# Tuning a nanobody against a DUF2690 domain-containing protein

Target, a DUF2690 domain-containing protein: MRPLTRKIVTLGGAAALTATGILGVASPASAATSCYAAGCNGKDPGTTVCQNDARTVATGWTGVELRYSPTCRAVWARKTNQSNGSTVNVHNTDGDYAWTSVPAWSKGWTTMVNDAGITAQAMETMDGGGVATTDWY

Starting nanobody: QVQLQESGGGLVQAGGSLRLSCAASGSTSRILYMGWYRQAPGKQREFVAISFIRGIEYAGSVKGRFTISRDNAKNTVYLQMNSLEPEDTAVYYCNVNVNHRQYWGQGTQVTVSA

Backbone model:
């Protein structure tokens, strides 16, 4: 079997351009950080591409969310609080974890832990009492 | 099936110490975490301390006074409670997750008198 070999040639400025002005070298646009699986451990999803395809895959009774990125195969805990603050965490079956406080009237999230080939759960403890876990994903 | 046996509760004067134990037995492969929660009358159950595979976290109200530890050979979690205050009075519950299933102990009463 011989797969068709396709070269994708992207040549910056290689195409013949009829320019009638000053040709500048454009700096590459900054891209969000990418990571995969355990390479995401401890990274802020808000500064990675992982946030772009994230979805909530489980929710605890307190409203704590387990967020999952299919591209990154990583998860984090997220919560939007009303009058009470809380602490949230995410942990997986390999023992990786991330933990953060979320003040009252605030939205907060943990850093990520790996979810590739393993499962993870989010947990929340409310400042006024109350403990929730999500299903494992 | 997993059975949890808690011990170590009791009555203590303020400033005193107690050590709680919770031994897990039965089908205890793959313990994912072990922890302690407490519930005072008329209040919701609140977090005290938890031991994940690679980390330990405490409630802010007990940090510096309580220490969680594990003996993995005995599948036992401990809570060393120092500098006890009347506000620590509660039923303390062991919580263990084995292979995605949660188990709760029956609770042990801790009473701290002024």
């Amino acid at each position: 079997m011989r797969p068709l070999t396709r070269k994708i040639v992207t040549l910056g400025g290689a195409a013949a351009l009829t320019a009638t002005g000053i040709l500048g070298v454009a700096s590459p646009a900054s891209a969000a950080t990418s990571c995969y699986a355990a390479g995401c451990n401890g990274k802020d999803p808000g500064t990675t591409v992982c946030q772009n395809d994230a979805r909530t895959v489980a929710t605890g009774w307190t409203g704590v969310e387990l967020r999952y990125s299919p591209t990154c195969r990583a998860v984090w805990a997220r919560k939007t609080n009303q009058s009470n603050g809380s602490t949230v965490n995410v942990h997986n079956t390999d023992g990786d974890y991330a933990w953060t406080s979320v003040p009252a009237w605030s939205k907060g999230w943990t850093t990520m832990v790996n979810d590739a080939g393993i499962t993870a759960q989010a947990m929340e403890t409310m400042d006024g009492g109350g403990v929730a876990t999500t299903d494992w994903y | 099936q997993v059975q949890l046996q808690e011990s170590g509760g009791g009555l203590v004067q303020a400033g005193g110490s107690l050590r709680l134990s919770c031994a897990a037995s039965g089908s205890t492969s793959r313990i994912l975490y072990m922890g302690w929660y407490r519930q005072a009358p008329g209040k919701q159950r609140e977090f005290v301390a938890i031991s994940f595979i690679r980390g330990i976290e405490y409630a802010g109200s007990v940090k510096g006074r309580f220490t969680i530890s594990r003996d993995n050979a005995k599948n036992t979690v401990y809570l060393q409670m120092n500098s006890l205050e009347p506000e620590d009075t509660a039923v303390y519950y062991c919580n263990v997750n084995v292979n995605h299933r949660q188990y709760w102990g029956q609770g042990t009463q801790v009473t701290v008198s002024a």

The site lay across several target strands and their adjoining loops. The nanobody's CDR2 loop covered target His91, Tyr97 and Met123, CDR1 and CDR3 met target Trp136, and the framework lay against target Thr125 and Gly129 to Val131.

All structures and binding effects were computed rather than measured. Numbering is sequential along each chain, not by an antibody scheme, and residues are the nanobody's unless assigned to the target.

## Thr28Val, Ile56Thr, Asn99Asp and Gln102Asp

In CDR3, Gln102 hydrogen-bonded to target Thr133. Ile56 in CDR2 grazed target Tyr97, while Thr28 and Asn99 had no steady partner. Against the starting design, the computed outcome was positive for binding, and all four replacements were kept.

Asp102 gave up the hydrogen bond and Phe47 left target Thr125, but Glu57 gained a bond to target Asn89 and contact with target Met123. The benefit may therefore have been indirect.

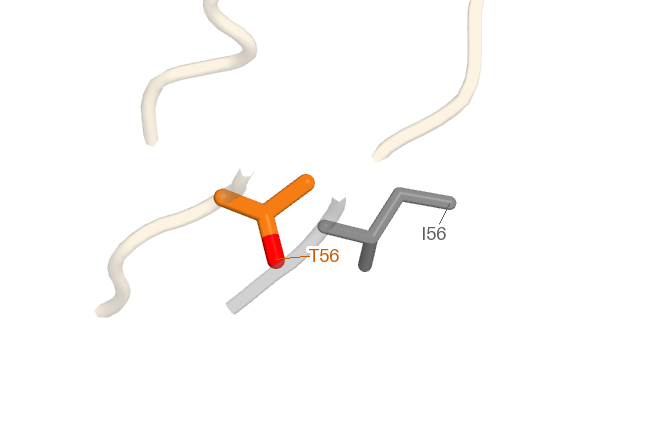
Ile56Thr, with the old side chain gray and the new orange; target residues, blue in close-ups, are too distant to appear here. Dashes in these pictures mark polar contacts in a single prediction; the discussion ignores those that don't recur across predictions.

## Ile53Gly and Gly55Arg

In CDR2, Ile53 rested on target Gly95, and Gly55 brushed target Tyr97. Predicted affinity fell far below that of the best design so far.

The variant could not be placed reliably. Removing one side chain and adding a bulky one nearby may have reshaped the loop.

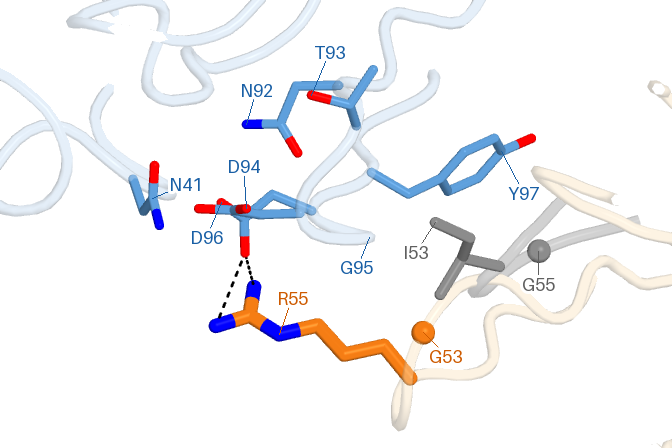
Ile53Gly and Gly55Arg near target Gly95, Asp96 and Tyr97.

## Arg54Tyr and Thr56Trp

Arg54 formed a salt bridge with target Asp96 and hydrogen-bonded to the backbone of target Gly95; Thr56 skimmed target Arg2 and Tyr97. The verdict was reduced binding in the prediction.

Trp56 gained contacts with target Met1, Arg2 and Tyr97, but Tyr54 merely leaned on target Gly95. The added packing probably could not repay arginine's lost polar interactions.

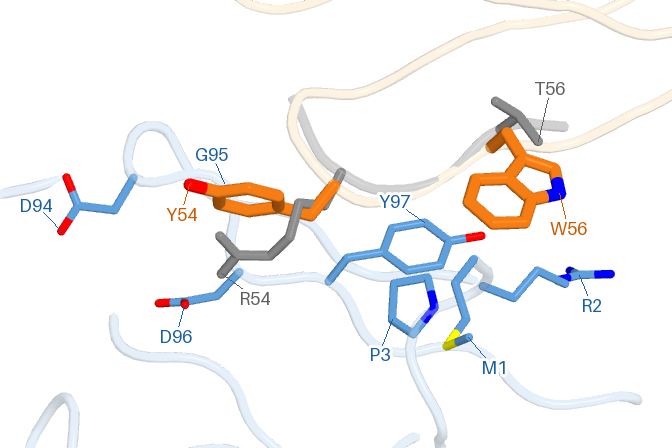
Arg54Tyr and Thr56Trp near target Met1, Arg2, Gly95 and Asp96.

## Arg30Lys, Phe52Gly, Gly55Asp and Thr56Ser

Phe52 in CDR2 nestled against target His91, Tyr97 and Met123, whereas the other three made only glancing contacts. These replacements were predicted to destabilize the complex greatly.

No dependable pose emerged. Losing the aromatic ring was a plausible cause, though the other changes could have contributed.

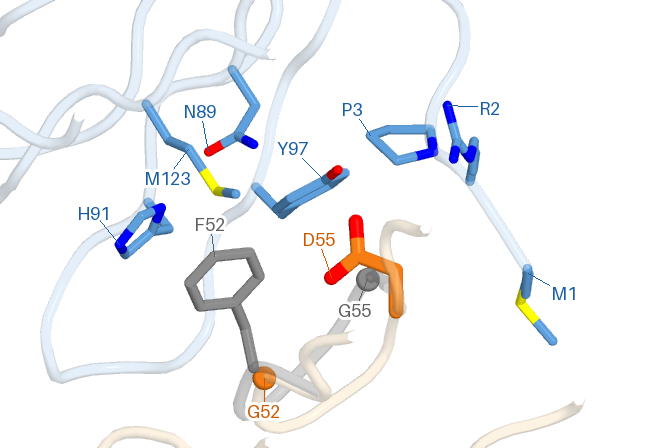
Phe52Gly and Gly55Asp, overlaid on the earlier pose, near target His91, Tyr97 and Met123.

## Tyr33His, Ile53Leu, Tyr58Lys and Asn97Asp

Tyr33 in CDR1 lay against target Trp136 and Ile53 against target Gly95. Tyr58 and Asn97 grazed target Thr125 and Trp136, respectively. This variant was expected to grip the target far worse.

Its placement was uncertain, perhaps because two packing side chains changed shape at once.

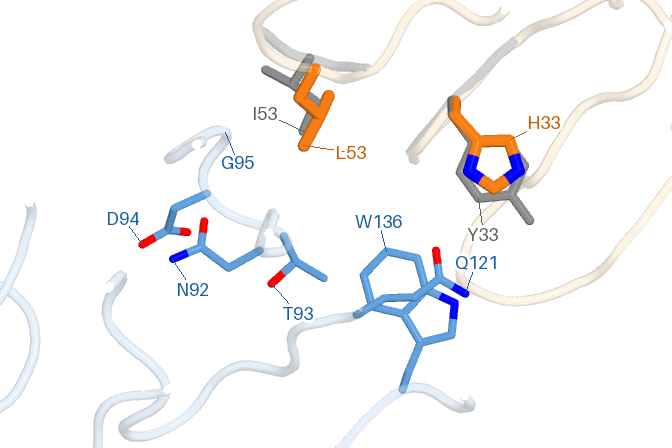
Tyr33His and Ile53Leu, overlaid on the earlier pose, near target Gly95 and Trp136.

## Phe52Tyr and Ile53Asn

Phe52 and Ile53 presented a nonpolar surface to target His91, Gly95, Tyr97 and Met123. Against the best design so far, the computed outcome was strongly negative for binding.

There was no trustworthy complex to inspect. Both replacements added polar groups, which may have been costly to bury.

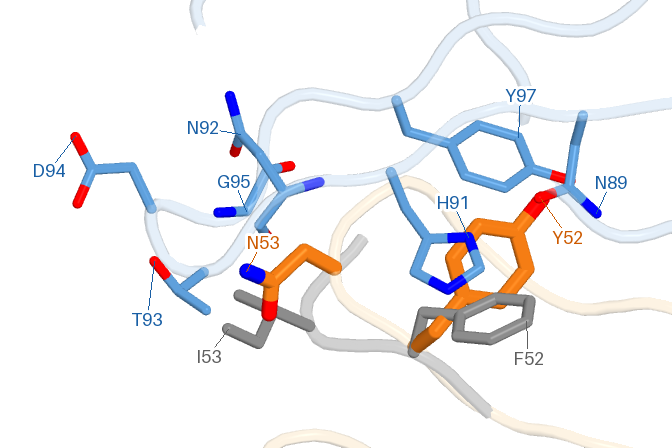
Phe52Tyr and Ile53Asn, overlaid on the earlier pose, near target His91, Gly95 and Tyr97.

## Tyr58Asn

Tyr58 in CDR2 scarcely reached target Thr125. Predicted affinity improved, and the replacement was carried forward.

Asn58 had no steady partner, but Phe47 regained target Thr125, and Glu57 shifted its packing from target Met123 to target Tyr97. Removing a bulky, little-used ring may have let these residues settle.

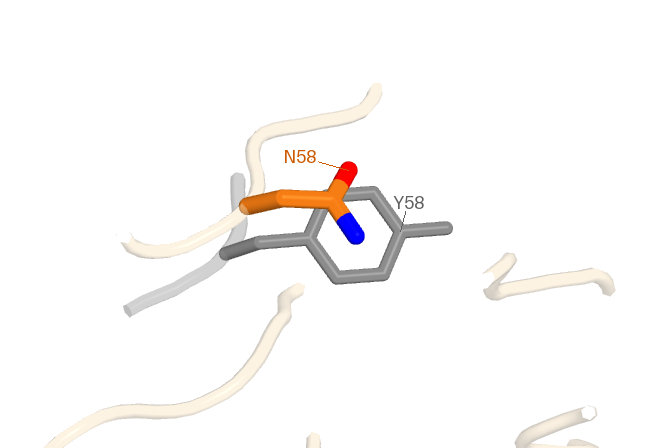
Tyr58Asn, with no target residue close enough to draw.

## Leu32Pro, Phe52Leu, Ile53Val and Arg54Lys

Leu32 in CDR1 touched target Thr93 and Trp136. Phe52 covered the patch around target His91, Ile53 met target Gly95, and Arg54 paired with target Asp96. The modelled verdict was greatly reduced binding.

No reliable pose was found. Proline may have distorted CDR1 while three smaller side chains loosened the fit of CDR2.

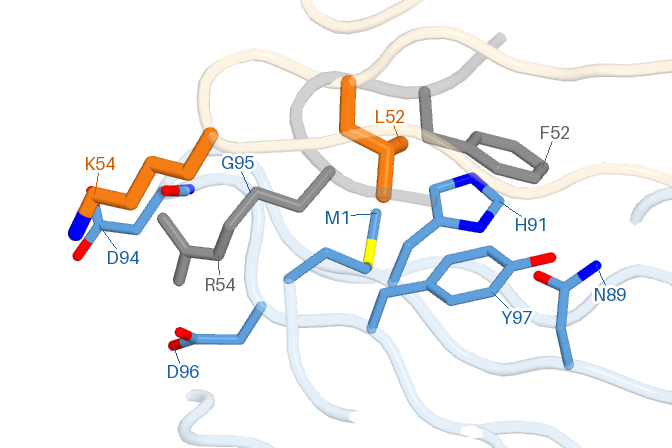
Phe52Leu and Arg54Lys near target His91, Asp96 and Tyr97.

## Ile53Val, Arg54Pro, Glu57Thr and Asn97Leu

Glu57 hydrogen-bonded to target Asn89 and Tyr97. Ile53 and Arg54 together held target Gly95 and Asp96, and Asn97 brushed target Trp136. The prediction was a much less stable complex.

The pose was unresolved, but proline cannot form a salt bridge, and threonine was probably too short for glutamate's bonds.

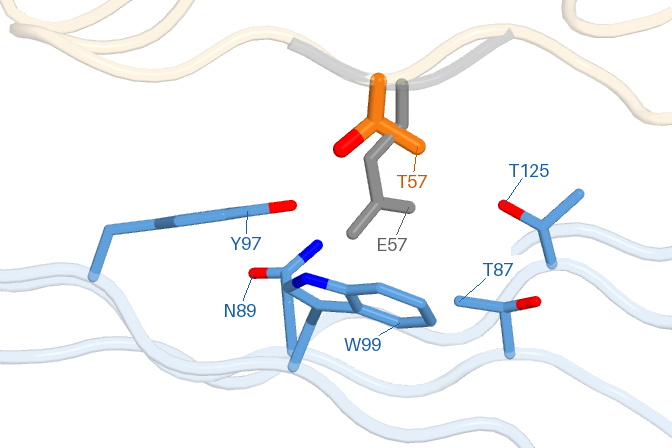
Glu57Thr, overlaid on the earlier pose, near target Asn89, Tyr97 and Thr125.

## Arg30His, Phe52Leu, Gly55Tyr and Thr56Phe

Arg30 hydrogen-bonded to target Thr93, and Phe52 touched target Asn89, His91, Tyr97 and Met123. Gly55 and Thr56 skimmed target Tyr97. This variant was predicted to grip worse.

Tyr55 reached target Asn89, Tyr97 and Trp99, but Leu52 kept only target His91. His30 and Phe56 had no steady partners, and Glu57 lost its bond to target Tyr97. The new ring at 55 apparently could not offset these losses.

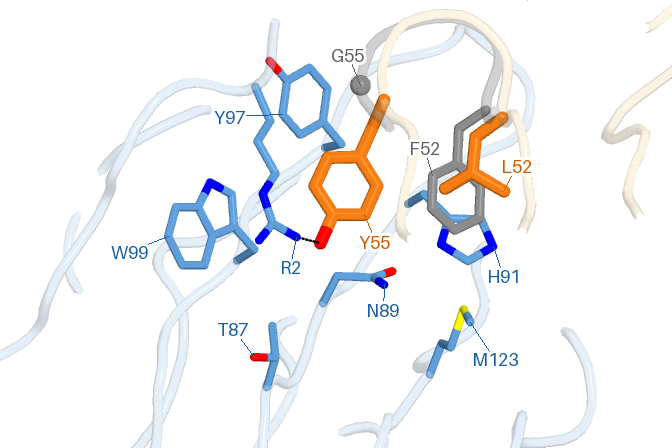
Phe52Leu and Gly55Tyr near target Asn89, His91, Tyr97 and Trp99.

## Leu32Trp, Phe52Thr, Arg54Met and Thr56Val

Leu32 met target Thr93 and Trp136, Phe52 the patch around target His91, and Arg54 target Gly95 and Asp96; Thr56 was peripheral. Computed binding was far poorer than for the best design so far.

The variant found no clear seat, plausibly because it lost both an aromatic ring and a pairing charge.

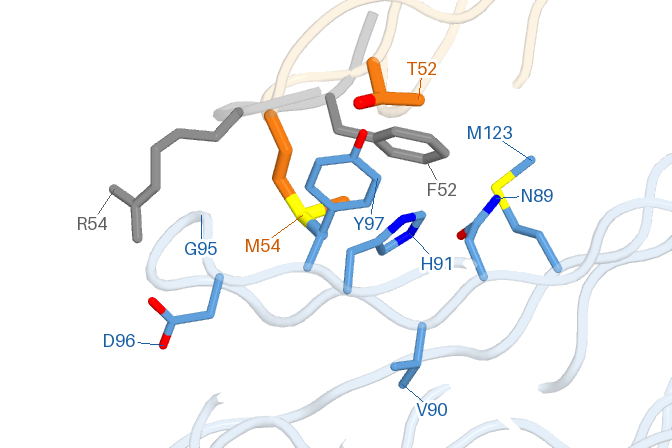
Arg54Met and Phe52Thr near target His91, Asp96 and Met123.

## Thr56Lys

Thr56 made only light contact with target Tyr97. Predicted affinity was compromised.

Lys56 touched the same residue just as lightly, so the contacts did not explain the loss.

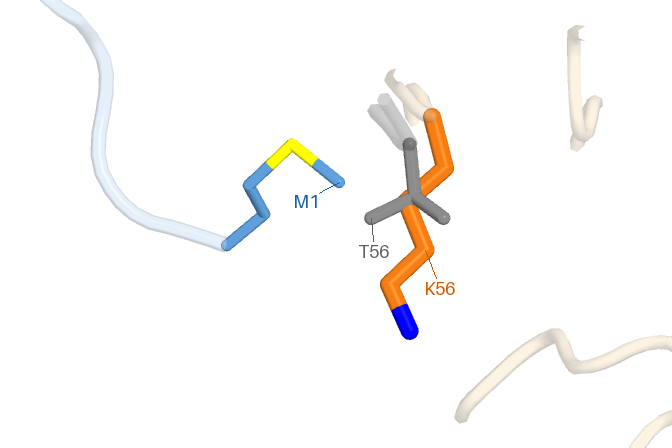
Thr56Lys near target Met1.

## Ala59Lys and His100Ile

Ala59 in CDR2 had no steady partner. His100 in CDR3 hydrogen-bonded to target Thr119 and rested on target Trp136. The pair was predicted to stabilize the complex and was kept.

Lys59 reached target Gly129, and Ile100 stayed on target Trp136 without the hydrogen bond. Tyr33 gained target His91, while Phe52 and Glu57 shed some packing. Lysine's reach or isoleucine's nonpolar match to the indole ring may have helped; neither was tested alone.

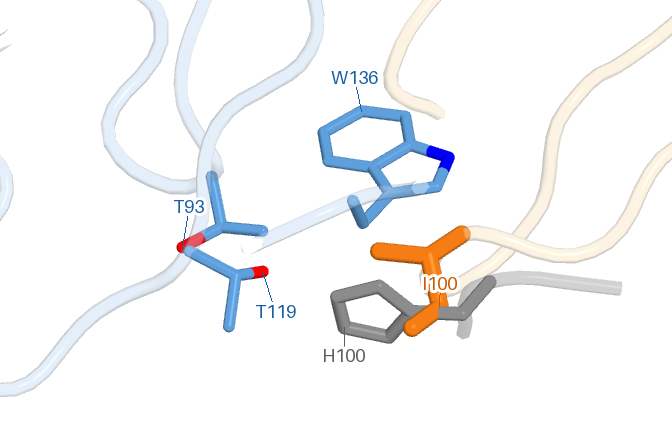
His100Ile near target Thr93, Thr119 and Trp136.

## Arg30Gln, Ile53Leu, Glu57His and Asn97Met

Glu57 now hydrogen-bonded to target Asn89, Tyr97 and Thr125. Ile53 rested on target Gly95, while Arg30 and Asn97 grazed target Thr93 and Trp136, respectively. The computed verdict was sharply reduced binding.

Leu53 kept its contact and Met97 settled against target Trp136, but His57 only leaned on target Trp99. Losing glutamate's bonds, along with framework contacts to target Gly129 and Val131, probably outweighed any gain.

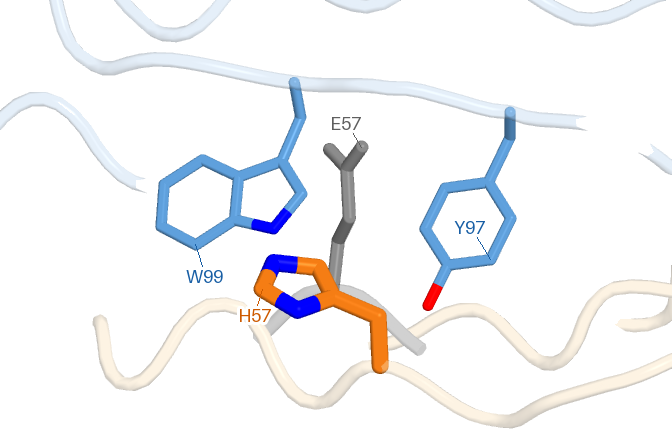
Glu57His, with the old binder overlaid on the new pose, near target Tyr97 and Trp99.

## Tyr33Leu

Tyr33 lay against target His91 and Met123. With leucine, the nanobody was expected to grip far worse.

This single replacement left no credible pose, suggesting that a shorter, branched side chain could not stand in for the flat ring.

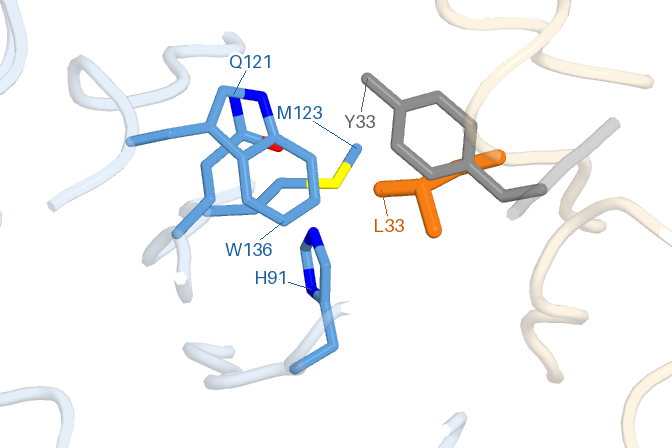
Tyr33Leu near target His91, Gln121, Met123 and Trp136.

## Ile50Leu and Ile100Trp

Ile50 in CDR2 touched target Met123, and Ile100 touched target Trp136. Relative to the best design so far, the computed effect on binding was strongly negative.

The binding mode was uncertain. Tryptophan may have crowded the site, or leucine's different branching may have spoiled the fit.

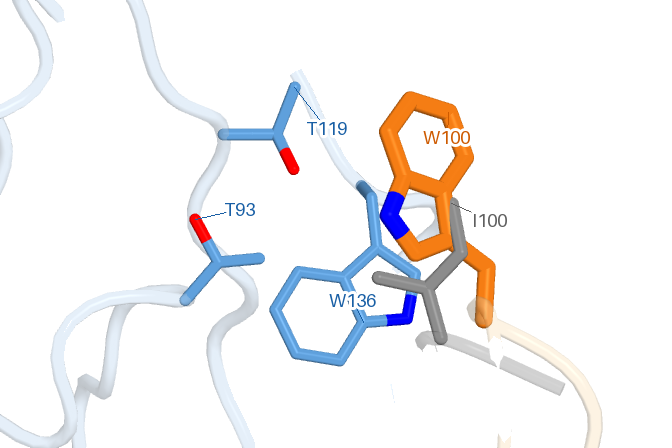
Ile100Trp near target Thr93, Thr119 and Trp136.

## Phe52Trp

Phe52 sat among target His91, Tyr97 and Met123. Predicted affinity was severely compromised.

Trp52 traded target Met123 for target Asn89. The framework gained contacts with target Gly130 but lost others with target Gly129 and Val131, including the backbone hydrogen bond of Phe47. The larger ring seemed to shift the whole nanobody.

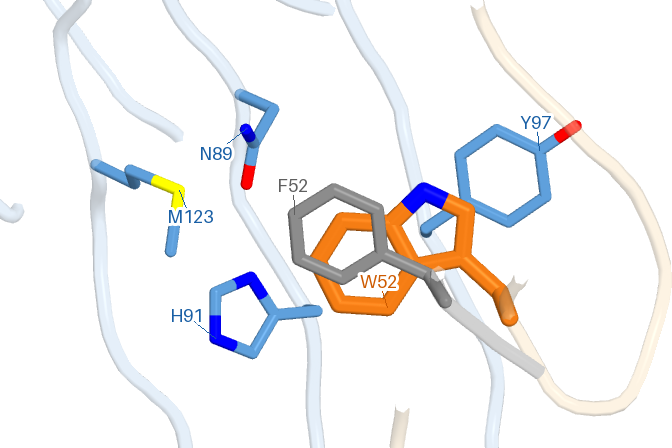
Phe52Trp near target Asn89, His91, Tyr97 and Met123.

## Glu57Arg

Glu57 linked target Asn89, Tyr97 and Thr125 through hydrogen bonds. Reversing its charge was predicted to destabilize the complex greatly.

Arg57 lay against target Thr87 and Trp99 and made none of those bonds. The target's amide and hydroxyl groups probably suited an acceptor such as carboxylate.

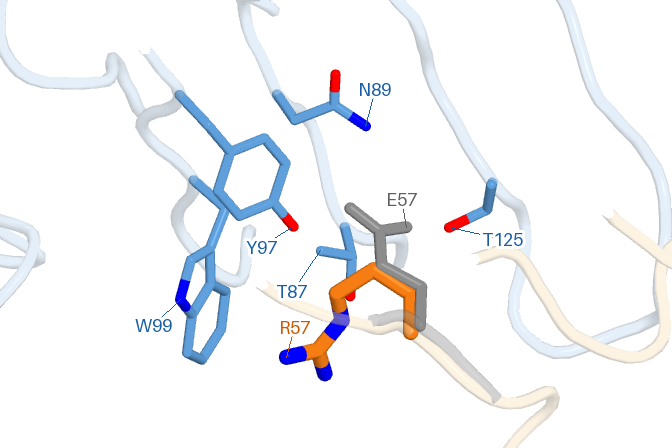
Glu57Arg near target Thr87, Asn89, Tyr97, Trp99 and Thr125.

## The resulting design

The best design overall carried Thr28Val, Ile56Thr, Tyr58Asn, Ala59Lys, Asn99Asp, His100Ile and Gln102Asp. It was predicted to bind far better than the start, with a confidently modelled interface.

Final sequence: QVQLQESGGGLVQAGGSLRLSCAASGSVSRILYMGWYRQAPGKQREFVAISFIRGTENKGSVKGRFTISRDNAKNTVYLQMNSLEPEDTAVYYCNVNVDIRDYWGQGTQVTVSA

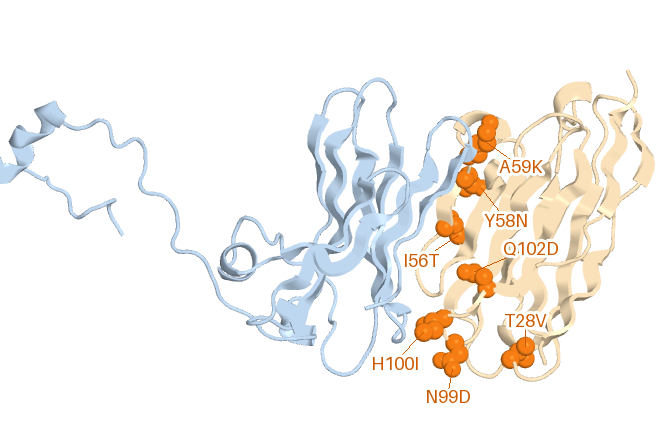
The final complex, with the target pale blue, the nanobody pale orange and side chains that differ from the start as orange spheres.

## What this target wants from a binder

The predictions favored Tyr33 and Phe52 as aromatic cover for target His91 and Met123, and Glu57 as a hydrogen-bond partner for target Asn89, Tyr97 and Thr125. Single replacements argued against leucine at 33, tryptophan at 52, and a positive charge at 56 or 57.

They also favored keeping Arg54 opposite target Asp96 and aliphatic side chains at 32, 50, 53 and 100, although these positions changed only in combination. Avoiding glycine or proline at packing positions, and preserving the framework's hold on target Gly129 and Val131, appeared prudent too. Predicted gains came from the edges of the interface, such as the smaller residue at 58, with the central side chains left intact.